# Tuning a minibinder against a nitrogen fixation protein

The target was a nitrogen fixation protein from Saprospirales, possibly just one domain of it.

Target sequence: MDNKKMCPSAPLKKGYSVFGKFIDGKLEYYDEIITIDSEMLDTVKRENVRTTMPCVSKGCGNWSGDKCTVPDQMNFFLTPIEDESQFENCPLRKSCRWFFQDGIKACGICPLIETKLFGT

The binder was a 74-residue miniprotein.

Starting design: GPKHLALEAGHDGHFYLVNKESGEELRMTPSEFRELAEFYRELERRGIERMTDDEVMAEVRAFLREVRARRAAQ

A model of the two together, with the target as the first chain:
Amino acid sequence: MDNKKMCPSAPLKKGYSVFGKFIDGKLEYYDEIITIDSEMLDTVKRENVRTTMPCVSKGCGNWSGDKCTVPDQMNFFLTPIEDESQFENCPLRKSCRWFFQDGIKACGICPLIETKLFGT
Amino acid sequence: GPKHLALEAGHDGHFYLVNKESGEELRMTPSEFRELAEFYRELERRGIERMTDDEVMAEVRAFLREVRARRAAQ
């Protein structure tokens, strides 16, 4: 049985959470995971925050066999950030599905999804 | 260069190239996304820094149409 893990790429929805914000295109982690409430929905844009929700495993379209396939798929496209100091303070890491599967390497692609495909 | 484009991984198992300014989305399967990675390398070689958001979206849109046409012929 796979213990409950967290997806680091969730919709911006009341009851889910944020764990970071994008400042000048770079992901800055909060000290803690913050639940999305109605006030946040009114004031925050999806592209300005990094979100999380429980990993649903088999219920997710990205699930195949015994793993989430997003990190592998993104590695075909994205070159991971190699400077680990840029993601050392992630509050989600201990429960993160992607970190559980691929270790710190997955943390190097996380900031590049949703906001930084082209241009900087 | 492009300033408002983002790559999104959908929970439906698809990937999206999104123009955050216009709201345009190009939806692609994992297989199409992998082919896009090669095409993106070609755009880099051609000077993507000299392209606008709309020009990149147009190139990717045309690329996806070509991929889909090729697969339909197989």

The target site combined a largely hydrophobic helical face (T69, V70, Q73, M74, F76, F77) with loops, including S9–P11, C60–N62 and I113–K116. The binder met it mainly through its first two strands, the loop between them and its first helix.

Nothing here was measured: all structures and outcomes are computational predictions. Each trial mutated the binder and was compared with the baseline, the best design up to that point.

## 1. A6L

In simulations of the complex, the A6L variant was predicted to bind about as favorably as the baseline, which stayed in place. In the binder's first strand, alanine had touched target E114, and leucine also reached T115. The added contact with this polar stretch apparently offered little.

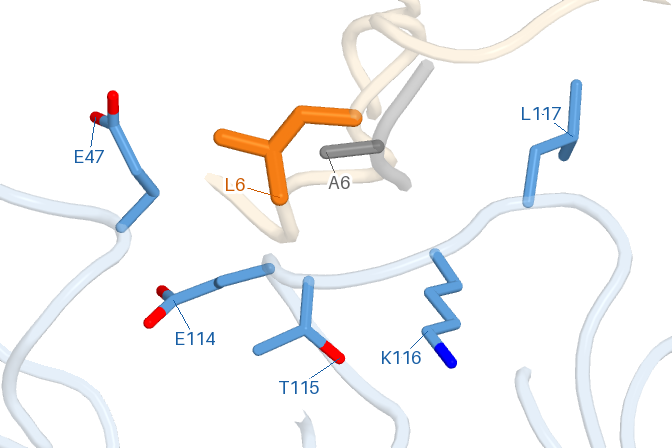
A6L near target E114 and T115, with the old side chain gray, the new one orange and target residues blue. Dashes in these pictures mark polar contacts in a single prediction; the discussion ignores those that don't recur across predictions.

## 2. H11Y and F33Y

With H11Y and F33Y on the binder, predicted binding went down, and the pair was dropped. The binder's loop residue H11 had hydrogen-bonded to the backbone of target S9, while its helix residue F33 lay against target Q73, M74 and F77. The variant could not be placed reliably on the target, so the contacts offer no explanation.

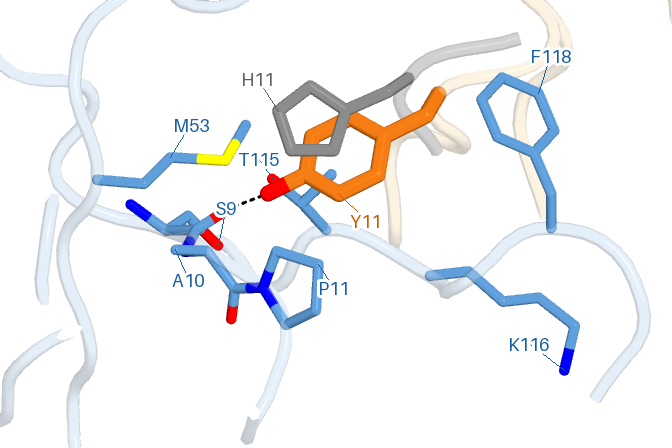
H11Y near target S9, P11 and M53.

## 3. A6V and A37M

Benchmarked against the baseline, the variant with A6V and A37M ranked lower for predicted binding and was set aside. The alanines had touched target E114 and F77, respectively. Methionine may have crowded F77, but without a trustworthy model of the complex that remains a guess.

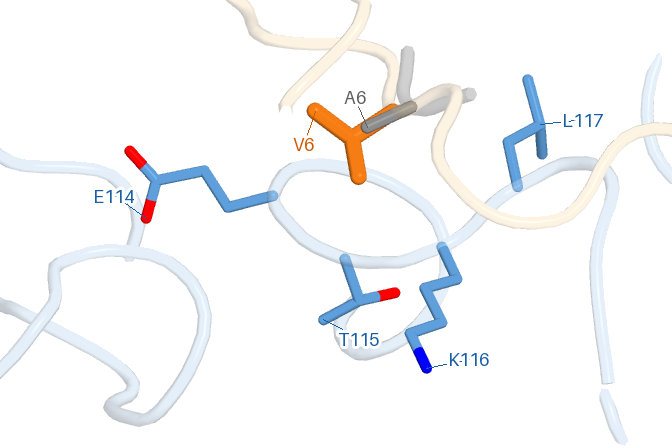
A6V near target E114 and T115.

## 4. F33L

In the F33L variant, modelled recognition of the target was about equal to the baseline's, and the mutation was not adopted here. Leucine retained target Q73 and F77 but lost M74, while binder P30 picked up Q73. This helix position seemed able to manage without an aromatic ring.

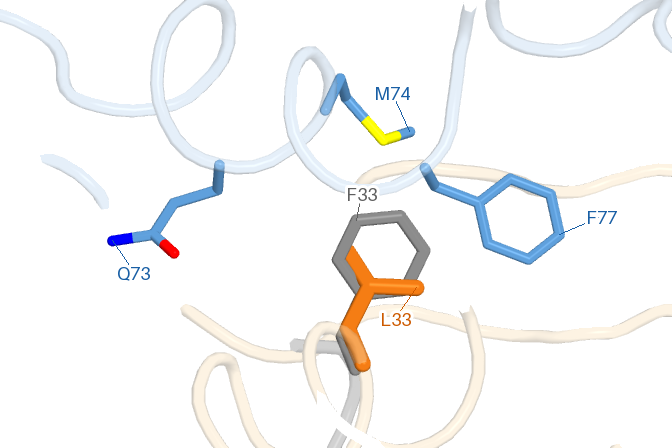
F33L beside target Q73, M74 and F77.

## 5. L7I

Introduced into the binder, L7I left computed affinity about the same, so leucine stayed. Isoleucine preserved this strand position's packing against target M74, F77 and L117 and its backbone hydrogen bond with E114, losing L78. Either greasy side chain appeared to suit the patch.

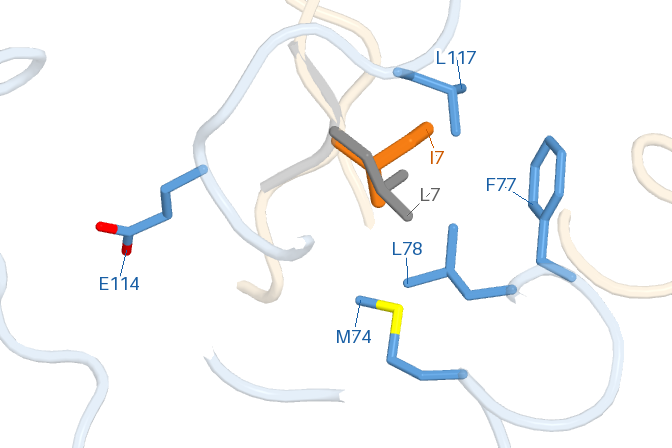
L7I among target M74, F77, L78 and L117.

## 6. A9H

The A9H variant was predicted to bind more favorably and became the baseline. Alanine, in the binder's first strand, had touched only target V70. Histidine kept that contact, hydrogen-bonded to target S9 and reached I113 and T115, while its backbone paired with E114 and K116. Binder E8 and Y16 also gained K116, although contacts with target L117 and F118 were lost elsewhere.

Histidine offers both a flat packing surface and polar nitrogens, which plausibly suited this boundary between hydrophobic and polar residues.

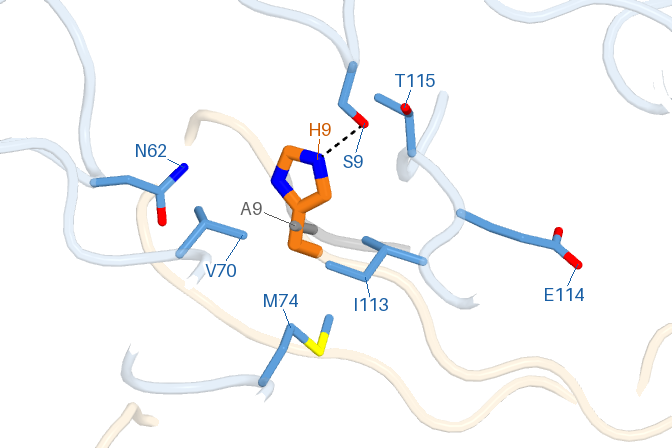
A9H among target S9, V70, I113 and T115.

## 7. L7P and H9A

L7P and H9A together sent predicted binding down, and neither was kept. Proline added contacts with target M74 and L78, but alanine retreated to V70 alone, giving up the hydrogen bond to target S9. Undoing the previous gain probably hurt, though proline, which fits strands poorly, may have contributed.

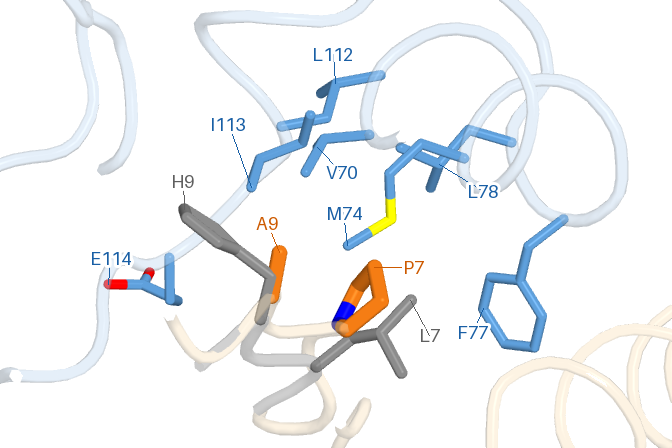
L7P and H9A near target V70, M74, F77 and E114.

## 8. H9A and H11N

The variant carrying H9A and H11N ranked below the baseline for predicted binding and was discarded. Asparagine left target S9, P11, M53 and C60 for K116–F118, so neither position now hydrogen-bonded to target S9. Alanine still made backbone bonds with E114 and K116, suggesting that histidine's value at position 9 lay in its side-chain contacts.

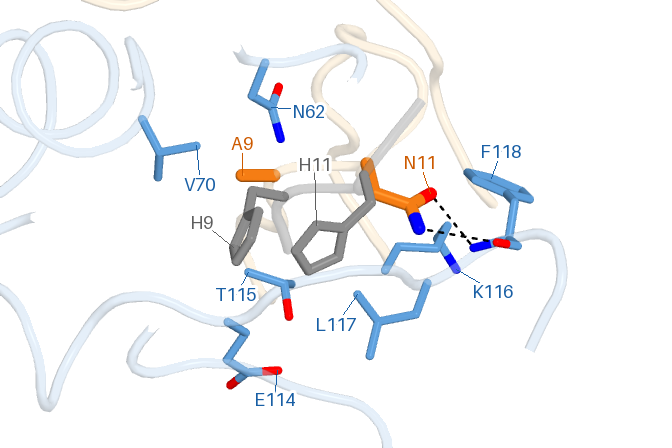
H9A and H11N near target V70, E114, K116 and F118.

## 9. L7N and R41Q

With L7N and R41Q, modelled recognition was far poorer, and the baseline stood. Asparagine hydrogen-bonded to the backbone of target L117, but put a polar amide against the hydrophobic F77. In the binder's helix, glutamine lost arginine's hydrogen bond to the backbone of target F76. Either change could have been costly.

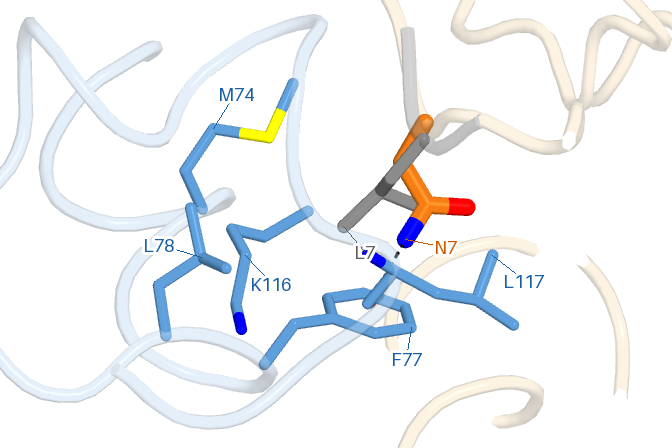
L7N near target M74, F77 and L117.

## 10. S31E and F33L

Introduced together, S31E and F33L improved computed affinity, and both entered the baseline. Neither serine nor glutamate at helix position 31 made lasting contact with the target. Leucine again held target Q73 and F77 while releasing M74, which binder H9 now touched.

The contacts do not clearly explain the gain. F33L had been neutral alone, but that was before A9H, so the credit cannot simply go to S31E.

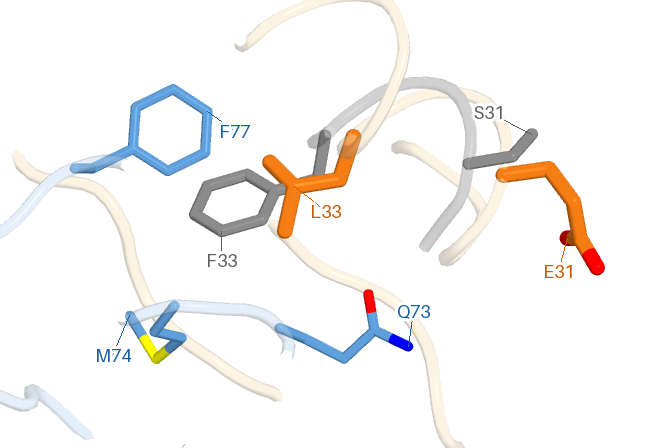
S31E and F33L, with target Q73, M74 and F77.

## 11. D12I and F15W

In simulations, the variant with D12I and F15W was predicted to bind far less favorably and was rejected. Binder loop position 12 switched from target F118 to V56. In the second strand, tryptophan gave up target Q73 for V70 and a hydrogen bond to N62. The whole binder shifted, and its H9 lost target V70. The bulkier ring may have forced that move, or replacing aspartate may have reshaped the loop.

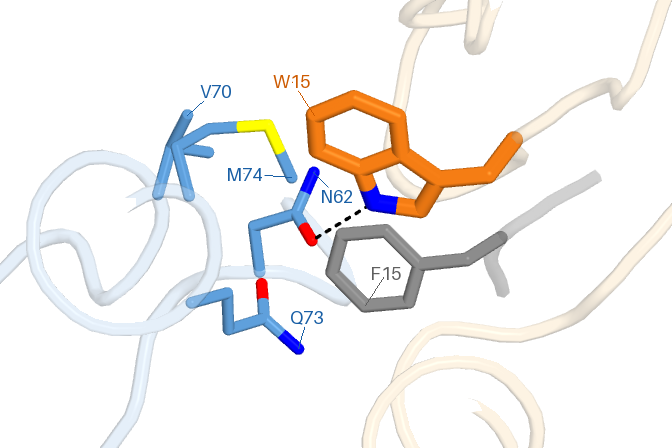
F15W near target N62, V70, Q73 and M74.

## 12. F15Y and Y16F

F15Y and Y16F on the binder brought predicted binding up, and both were carried forward. In the second strand, Y15 kept phenylalanine's contacts with target Q73 and M74, while F16 kept K116 and released F118. Nearby, binder H11 and D12 gained backbone hydrogen bonds with target T120. Y15 showed no new hydrogen bond, so the benefit may have come indirectly through that loop, from either mutation or both.

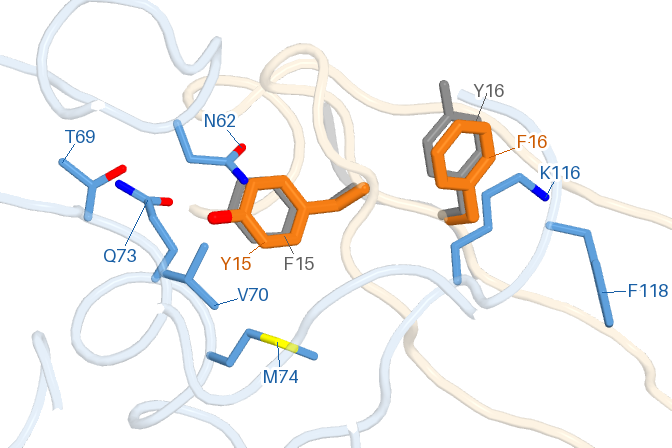
F15Y and Y16F near target Q73, M74, K116 and F118.

## 13. E8L

Against the baseline, E8L ranked lower for predicted binding, so glutamate remained. Binder E8 had sat close to the like-charged target E114. Leucine removed that repulsion and still touched E114, T115 and K116, yet the binder's loop lost its backbone bonds with T120. Glutamate may have suited this polar stretch, with its positive K116, despite one unfavorable neighbor.

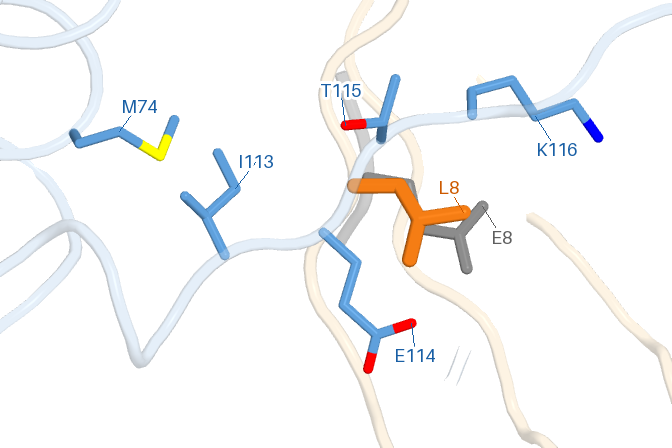
E8L beside target E114, T115 and K116.

## 14. H11L and Y40F

In the variant with H11L and Y40F, modelled recognition was poorer, and both were dropped. Leucine touched target P11 and M53, but the hydrogen bonds to target S9 and T120 disappeared. In the helix, F40 added target L117 and F118 to its F77 contact. The extra hydrophobic packing seemingly did not offset the lost polar contacts.

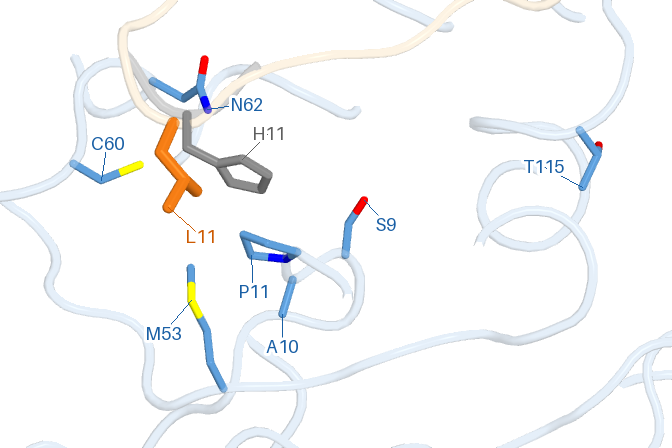
H11L near target S9, P11 and M53.

## 15. H9M and H11M

Introduced into the binder, H9M and H11M severely compromised computed affinity and were not retained. M9 still packed against target S9 and V70 and reached W98, while M11 moved from target A10 and P11 toward T115. Both hydrogen bonds to target S9 vanished, as did the bonds with T120. Methionine is a poor hydrogen-bonding partner, which likely mattered here.

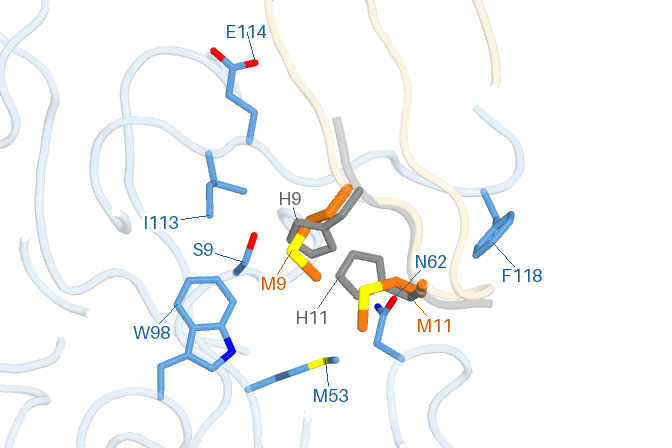
H9M and H11M near target S9, W98 and I113.

## 16. L7I and E25D

The variant with L7I and E25D was predicted to bind less favorably, leaving the baseline unchanged. Isoleucine kept target M74 and F77 and added F118. In the third strand, the shorter aspartate lost glutamate's salt bridge with target K116, and the loop's T120 contacts also went. L7I had been neutral earlier, making E25D the likelier cause, though it was never tested alone.

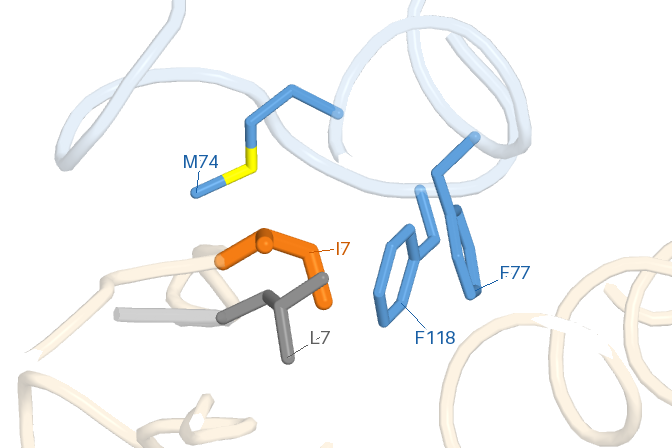
L7I near target M74, F77 and F118.

## What this target wants

The best design came from trial 12. It carried A9H, F15Y, Y16F, S31E and F33L, ranked far above the start for predicted binding, and had a confidently modelled interface.

Final design: GPKHLALEHGHDGHYFLVNKESGEELRMTPEELRELAEFYRELERRGIERMTDDEVMAEVRAFLREVRARRAAQ

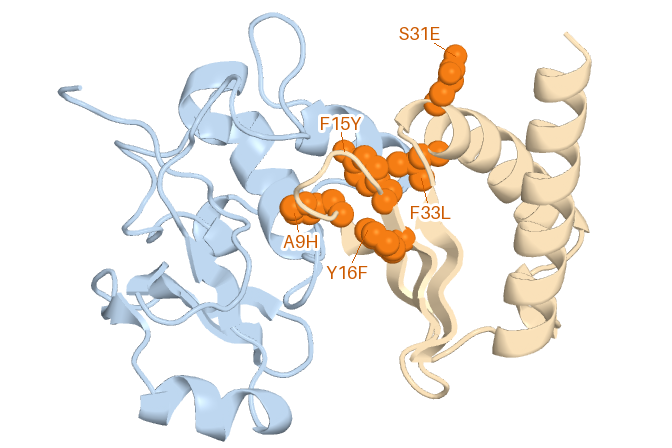
The final complex, with the target pale blue, the binder pale orange and side chains that differ from the start as orange spheres.

The predictions favored histidines at binder positions 9 and 11, both hydrogen-bonding to target S9. The case was clearest for H9, the only single mutation to improve the ranking. Backbone bonds from binder positions 9–13 to target N62, E114, K116 and T120 accompanied them.

Against the target's helical face, the favored binder residues were largely hydrophobic: L7, Y15, L33, A37 and Y40 together covered Q73, M74, F76 and F77. Around target E114–K116, the predictions favored keeping binder E8 and the salt bridges from binder K20 to E114 and binder E25 to K116, alongside F16 packing against K116.

They argued against making binder position 8 hydrophobic. More tentatively, because these changes came in pairs, they disfavored replacing either histidine, making position 7 polar, shortening E25, or combining isoleucine at 12 with tryptophan at 15.